The target is nucleoside 2-deoxyribosyltransferase from the Parcubacteria group.

Target sequence: MAKKLVFLGGTAANNAWREGIIEVLVAEGVDREALFNPVVKDWNDEAQRREEAAKAGASHLLFYIADPQQDGNPLSAYSMVEATMALYDKADRTVVVFDTEGMGGHPQKAMSQTAKVLKARFPEARIFVARQDAINWLVTELK

Starting minibinder sequence: MSESEFNFKIQFKKFEKGMKKLKKKAPNEPFGKEVVKKFFDFEKAGYEKDGIEIPKELLELEKKFFQ

A model of the two together, with the target as the first chain:
């Protein structure tokens, strides 16, 4: 029987969004051991290998893309690159959230335009602007 | 080097590696070029948002993708 593992990818802002999603999923009966959080205090080669292995082996992938709010965590396209690769490889098991709330000006426009392009390329992909839509899907998939 | 500059250096290495993988996945697809342009624009906006000069290496990588 295939083991469920959810990769909780995305922007490494204060990590509060991951904790919130985990709490809701566990409250709905999802096994906490099925939820992989790739965030580590000190990024290193071991952490990178664990993250790549989890992405490759995950039954489901979430990419939550938002503005990082903490100093030292730069705004970057990296999470969008990860999400795009997952849409090429595992579209039916991938959900992406482009959280544009709190972003203004140029970054918000760039993020909204990226979501539009990805929706056009992957018309059946789960690309949302609200994390609750991703949570609802994951609850359905993991119960 | 400041902690912020160090974090941007690590982030650039991740971005560069990711972009190379994406190019290999979709080398001739027009969608790939449009998305790539937005990723470079967003990455540059990250440096500008924090008041950090855009590194020459990022600009050279971008030229390589759009030559």
């Amino acid at each position: 029987m295939a083991k469920k593992l959810v990769f909780l990818g995305g922007t490494a802002a204060n990590n509060a969004w991951r904790e919130g999603i985990i709490e809701v999923l566990v409250a709905e009966g999802v096994d906490r051991e099925a939820l992989f959080n790739p965030v580590v205090k000190d990024w290193n080669d071991e952490a990178q290998r664990r993250e790549e292995a989890a992405k490759a082996g995950a039954s489901h992938l979430l990419f939550y893309i938002a503005d990082p709010q903490q100093d030292g965590n730069p705004l970057s396209a990296y999470s969008m690159v990860e999400a795009t690769m997952a849409l090429y490889d595992k579209a039916d098991r991938t959900v992406v959230v482009f959280d544009t709330e709190g972003m203004g000006g140029h970054p918000q426009k760039a993020m909204s335009q990226t979501a539009k392009v990805l929706k056009a390329r992957f018309p059946e992909a789960r690309i949302f602007v609200a994390r609750q839509d991703a949570i609802n899907w994951l609850v359905t998939e993991l119960k | 080097m400041s902690e912020s500059e160090f974090n941007f250096k690590i982030q650039f290495k991740k971005f560069e590696k990711g972009m190379k993988k994406l190019k290999k996945k979709a080398p001739n697809e027009p969608f790939g070029k449009e998305v790539v342009k937005k990723f470079f624009d967003f990455e540059k906006a990250g440096y500008e948002k924090d008041g950090i000069e855009i590194p020459k290496e990022l600009l050279e990588l971008e030229k390589k993708f759009f030559q």

Nothing here has been tested at the bench: all structures and effects on binding are computed predictions.

The first mutant combines the binder substitutions K14N, A26Y and G32A. In the starting design, K14 rests against target W43 and Y78, A26 meets target Y88, and G32 has no lasting contact. The modelled interaction gets weaker, so the start remains the working design. N14 keeps only Y78, while Y26 adds a hydrogen bond to target D89 and binder E29 loses its bond to Y88. The shorter reach of asparagine may contribute, although no substitution is isolated.

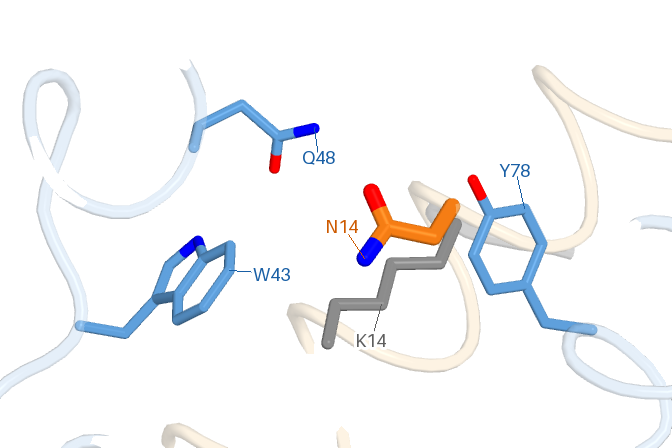
K14N beside target W43, Q48 and Y78, with the old side chain in gray, the new one in orange and target residues in blue. Each close-up shows one of several predicted models, with close polar atoms joined by dashes; some don't hold up in repeat predictions, and the text doesn't count them.

E34W replaces a glutamate in the binder's second helix that lies against target V117. This mutant ranks far worse and is dropped. No reliable binding arrangement emerges, so there are no contacts to explain the loss. A large indole ring may be a poor substitute for a flexible, charged side chain here.

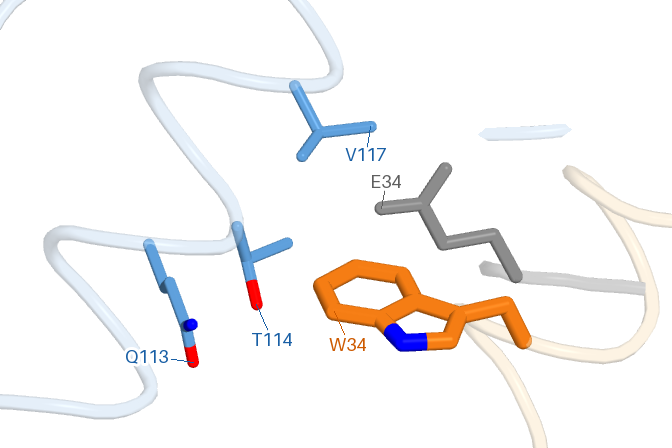
E34W near target Q113, T114 and V117.

Q11F, E34L and F42Y are introduced together. Binder Q11 contacts target P74 and S76, E34 contacts V117, and F42 sits among target L75, S76, A77, M80, P107, A110 and M111. The result ranks worse. The binder shifts: F11 meets target P74, L75 and Y78, L34 makes no consistent contact, and Y42 keeps A110 and M111 and reaches P68. The added hydroxyl may suit this largely nonpolar pocket poorly, but the other substitutions could also be responsible.

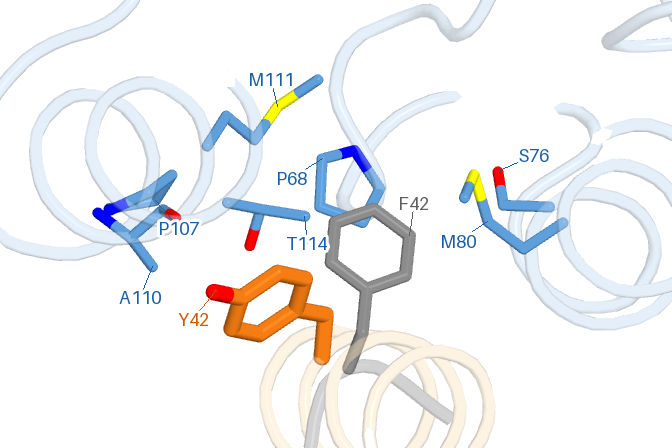
F42Y among target P68, M80, P107, A110 and M111.

F39A and E43I alter neighboring turns of the second helix. Binder F39 covers target A77, M80, V81, T84 and T114, while E43 hydrogen-bonds to target S76 and the A77 backbone. The pair ranks far worse, with no dependable placement on the target. Removing both a large ring and a hydrogen-bonding group plausibly leaves this helix poorly anchored.

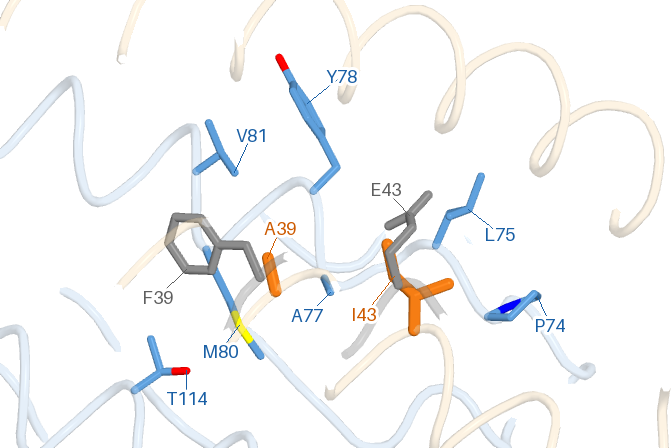
E43I and F39A with target residues including A77, Y78, M80 and V81.

V35I adds one carbon to a binder side chain that touches target V117. The modelled interaction gets stronger, and this mutant becomes the working design. I35 reaches target L118 as well as V117, probably filling the space against this hydrophobic stretch of helix more completely. Elsewhere, binder D50 gains a hydrogen bond to the target G72 backbone, and binder L22 loses contact with target Y88.

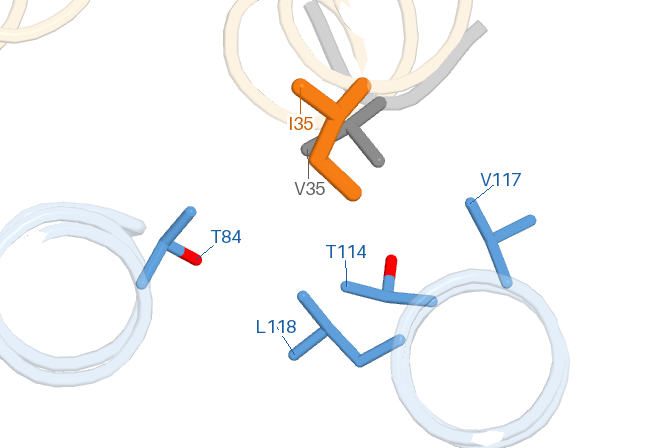
V35I beside target T114, V117 and L118.

The next mutant carries I10N, M19V and D50N. Binder I10 leans on target W43, M19 grazes target V81, and D50 bonds to the G72 backbone while lying near the similarly charged target D71. The ranking is essentially unchanged, and the working design is retained. N10 lets go of W43, V19 still grazes V81, and N50 keeps the bond without the charge. These effects may each be small, or they may cancel.

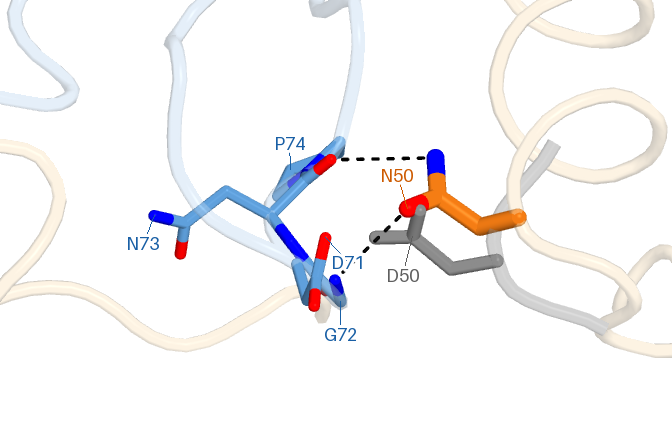
D50N beside target D71, G72, N73 and P74.

E5A, K14N and K25M each remove a charge from the binder's first helix. E5 has no stable partner, K14 touches target W43 and Y78, and K25 lies on target M85 and Y88 while forming a salt bridge with D89. The modelled interaction gets much weaker. A5 brushes target N73, N14 again loses W43, and M25 preserves the packing but cannot pair with D89. The missing salt bridge is a plausible cause, though K14N may share the cost.

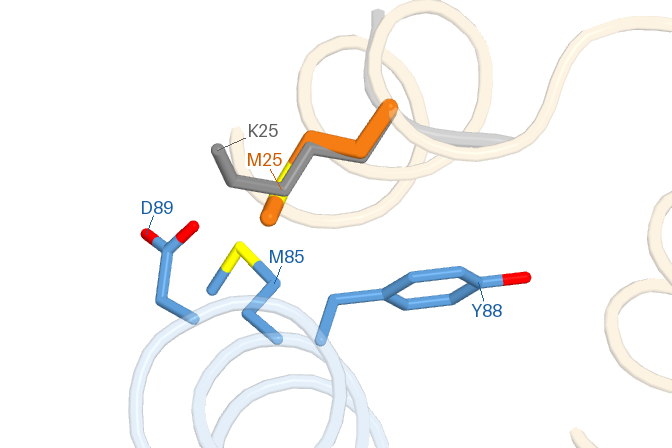
K25M with target M85, Y88 and D89.

E43L is paired with G46S. Binder E43 bonds to target S76 and the A77 backbone, and G46 only skims target L75. This mutant ranks below the working design. L43 settles against target P74 and A77, S46 brushes P107, and binder F42 and K49 both lose target L75. Leucine cannot replace the hydrogen bonds of glutamate, and serine may crowd the adjacent loops, so either could account for the decline.

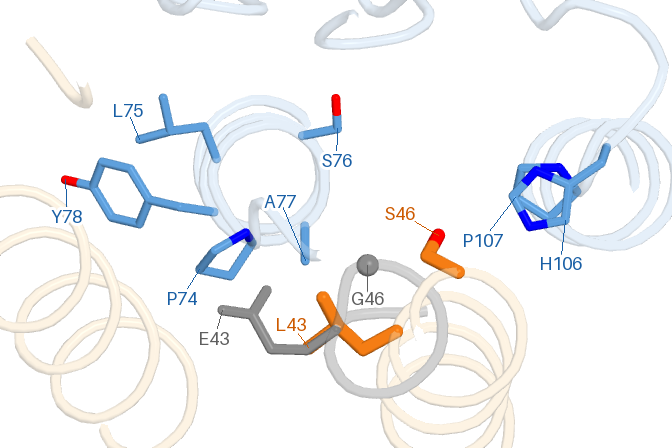
E43L and G46S near target P74, L75, S76, A77 and P107.

G46S recurs alongside F15L. Binder G46 lightly touches target L75, and the ring of F15 lies on target A77 and V81. The combination ranks far worse. The binder moves, with L15 trading V81 for target Y78 and S46 bonding to target D67 and touching P68. Binder F42 also loses L75 and A77. The new hydrogen bond apparently does not compensate for the disturbed hydrophobic packing.

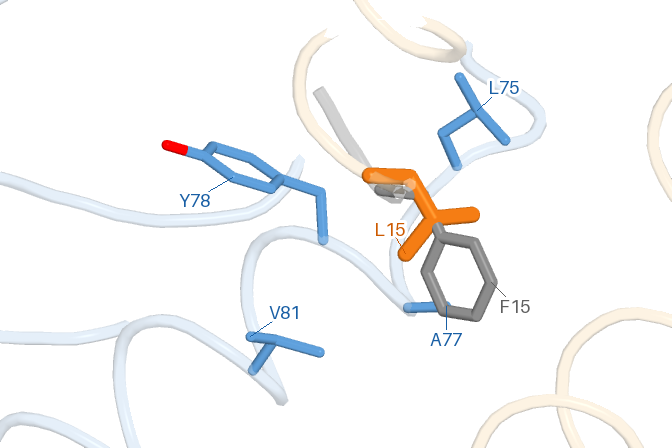
F15L with target L75, A77, Y78 and V81.

G18A and F39A enlarge one binder residue and shrink another. G18 makes a glancing contact with target V81, which F39 also covers along with A77, M80, T84 and T114. Together they rank far worse, and the binder has no convincing position on the target. This echoes the earlier mutant containing F39A, but does not separate the two substitutions.

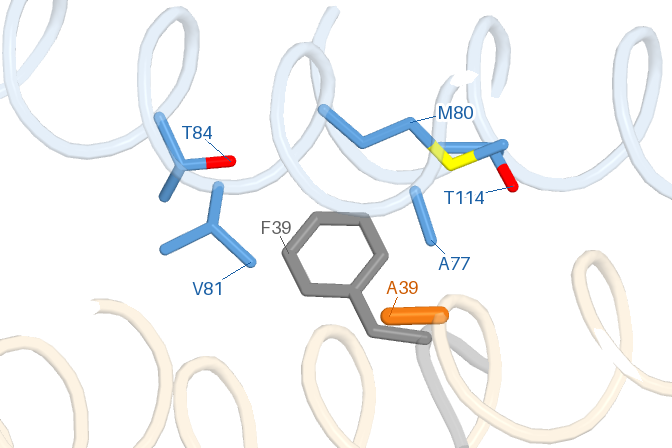
F39A with target A77, M80, V81, T84 and T114.

Q11E, K21E and K25R all fall in the first helix. Binder Q11 touches target P74 and S76, K21 contacts target M85 and pairs with E52, and K25 contacts target M85 and Y88 and pairs with D89. The mutant ranks better, and all three substitutions pass into the working design. E11 hydrogen-bonds to the backbone of target A77 and Y78, while binder E43 gives up its bond to A77. E21 keeps M85 without the salt bridge, and R25 keeps M85 and the D89 pairing. A carboxylate suits the exposed backbone amides at the start of a helix, which makes E11 a likely but unproven contributor.

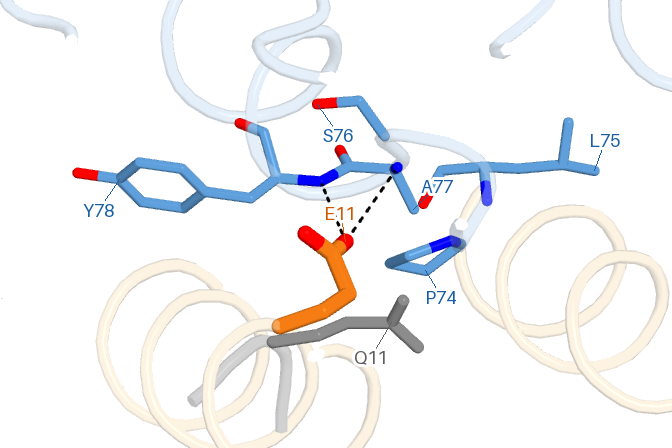
Q11E beside target P74, S76, A77 and Y78.

G18A is now examined alone, at a binder glycine that lightly touches target Y78, V81 and M85. The modelled interaction becomes much weaker. A18 presses on Y78 and V81, while binder S4, N7 and F8 lose contacts with target G72 and P74. The helices probably approach so closely here that even a methyl group displaces the binder's N-terminal end.

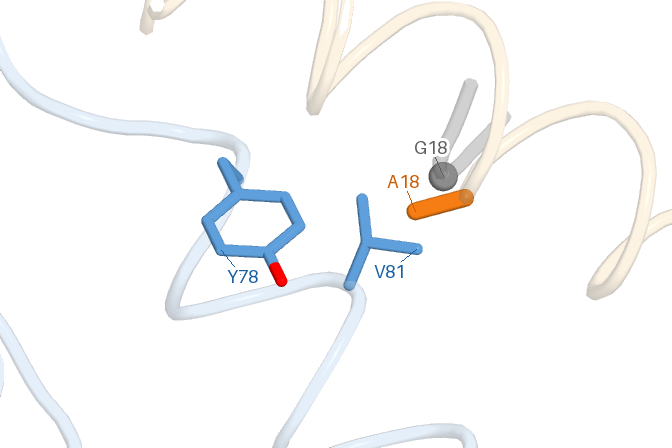
G18A against target Y78 and V81.

R25Q and A26T change the far end of the first helix. Binder R25 lies on target M85 and forms a salt bridge with D89, whereas A26 has no persistent contact. The mutant ranks worse. Q25 retains M85 and makes a neutral hydrogen bond to D89, and T26 touches target Y88. Taken with the K25M mutant, this suggests that a positive charge is preferred opposite D89, although neither mutant isolates it.

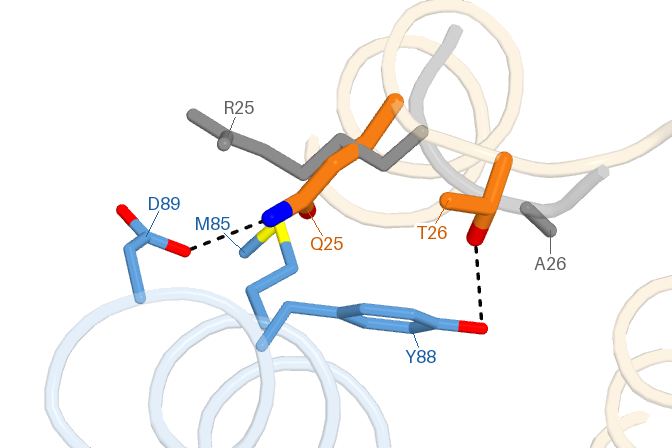
R25Q and A26T with target M85, Y88 and D89.

F39A on its own removes the binder ring that, in the working design, spans target M80, V81, T84 and T114. It ranks far worse. A39 touches only target A77 and M80, probably leaving a cavity in the middle of the interface. This substitution could therefore explain much of the loss in the earlier mutants that contain it.

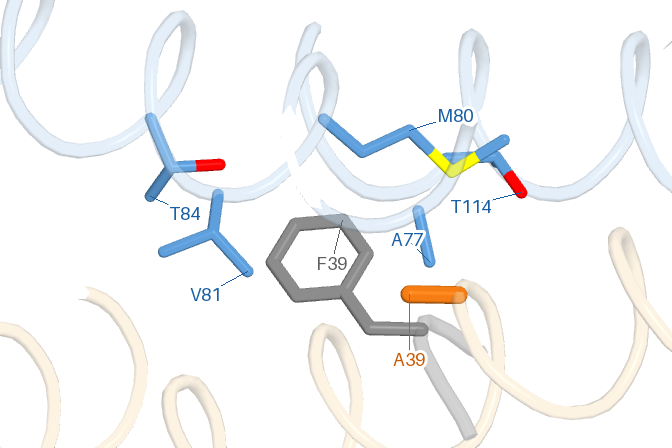
F39A facing target A77, M80, V81, T84 and T114.

F31H and F39H exchange two binder phenylalanines for histidine. F31, in the loop between the helices, rests on target Y88, and F39 spans target M80, V81, T84 and T114. The modelled interaction gets stronger, and the working design takes both substitutions. H31 lies against target A120 and R121. H39 keeps M80, V81 and T84 and adds a hydrogen bond to T84, while binder I10 and K14 lose target W43. Unlike alanine, histidine retains a ring, and it can also engage the threonine hydroxyl. That may explain the gain, but F31H could contribute as well.

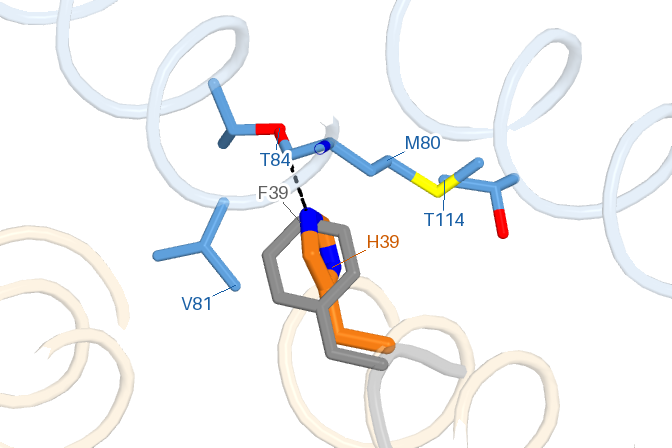
F39H with target M80, V81, T84 and T114.

D50N, applied alone, neutralizes the binder aspartate that sits near target D71 and bonds to the G72 backbone. The modelled interaction holds about level, and the substitution is not adopted. N50 bonds to the backbone of both G72 and N73, while binder F8 loses G72. The nearby like charges apparently cost little, perhaps because water screens them.

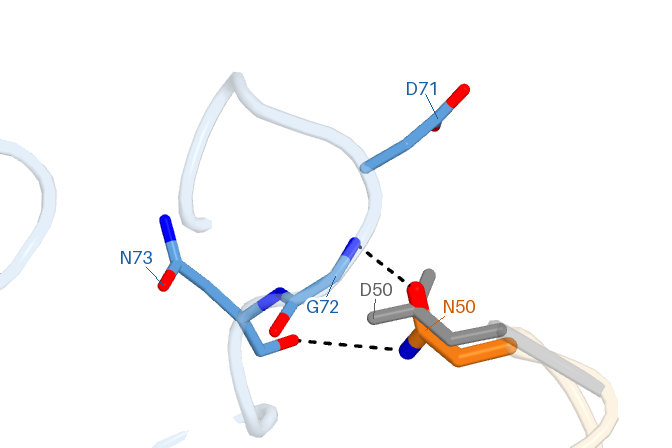
D50N next to target D71, G72 and N73.

F8Y, P30W and A45Y each introduce a larger aromatic side chain. Binder F8 lies along target G72, N73 and P74, P30 brushes target R121, and A45 touches target H106. The mutant ranks worse and is set aside. Neither Y8 nor W30 holds a contact, and Y45 meets target P68 and Q108 instead of H106. Binder E48 loses its hydrogen bond to H106, and binder K49 loses target P107. The added bulk seems to disrupt more than it supplies.

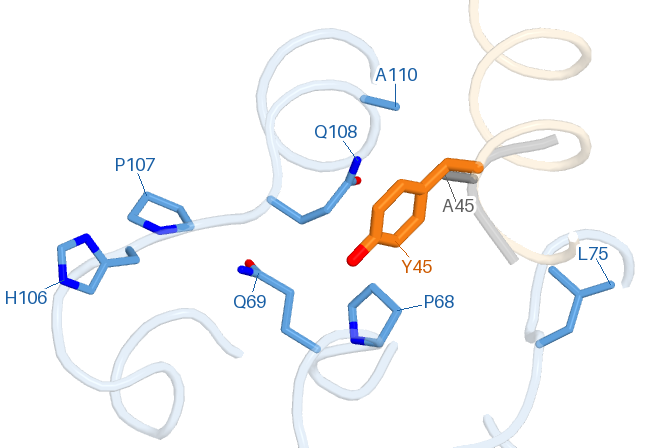
A45Y near target P68, H106, P107 and Q108.

The best design overall carries Q11E, K21E, K25R, F31H, V35I and F39H. It ranks far better than the start, and its interface is predicted with confidence.

Final sequence: MSESEFNFKIEFKKFEKGMKELKKRAPNEPHGKEIVKKHFDFEKAGYEKDGIEIPKELLELEKKFFQ

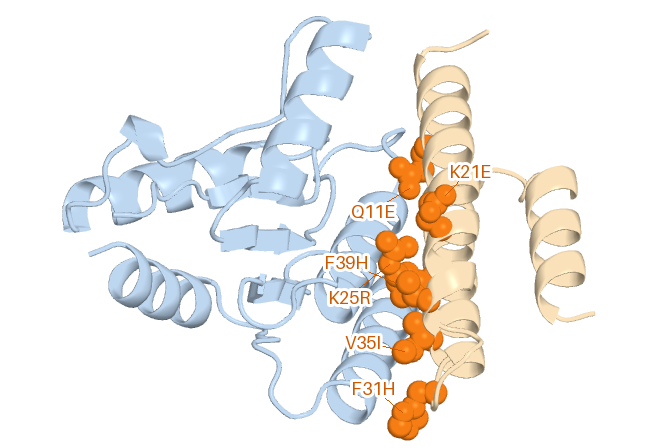
The whole final complex, with the target in pale blue, the binder in pale orange and side chains that differ from the start as orange spheres.

The predictions favor a binder that closely covers the target helix from A77 to D89 and the neighboring surface from A110 to R121. The clearest preferences, each seen through a single substitution, are glycine over alanine at binder position 18, isoleucine over valine at 35 against target V117 and L118, and a ring over alanine at 39 against target M80, V81 and T84. Histidine at 39 also offers a hydrogen bond to T84, and is favored together with histidine at 31.

Combined substitutions give more tentative support to phenylalanine at binder positions 15 and 42 for hydrophobic packing, glutamate at 11 for the target A77 and Y78 backbone, and a positive side chain at 25 for target D89. They also favor keeping binder K14, E43 and G46, while aspartate and asparagine serve about equally at 50. The changes most clearly to avoid are adding a side chain at 18, cutting 39 back to alanine and placing tryptophan at 34. Larger aromatics around the edge of the interface bring no predicted benefit in the combinations tried.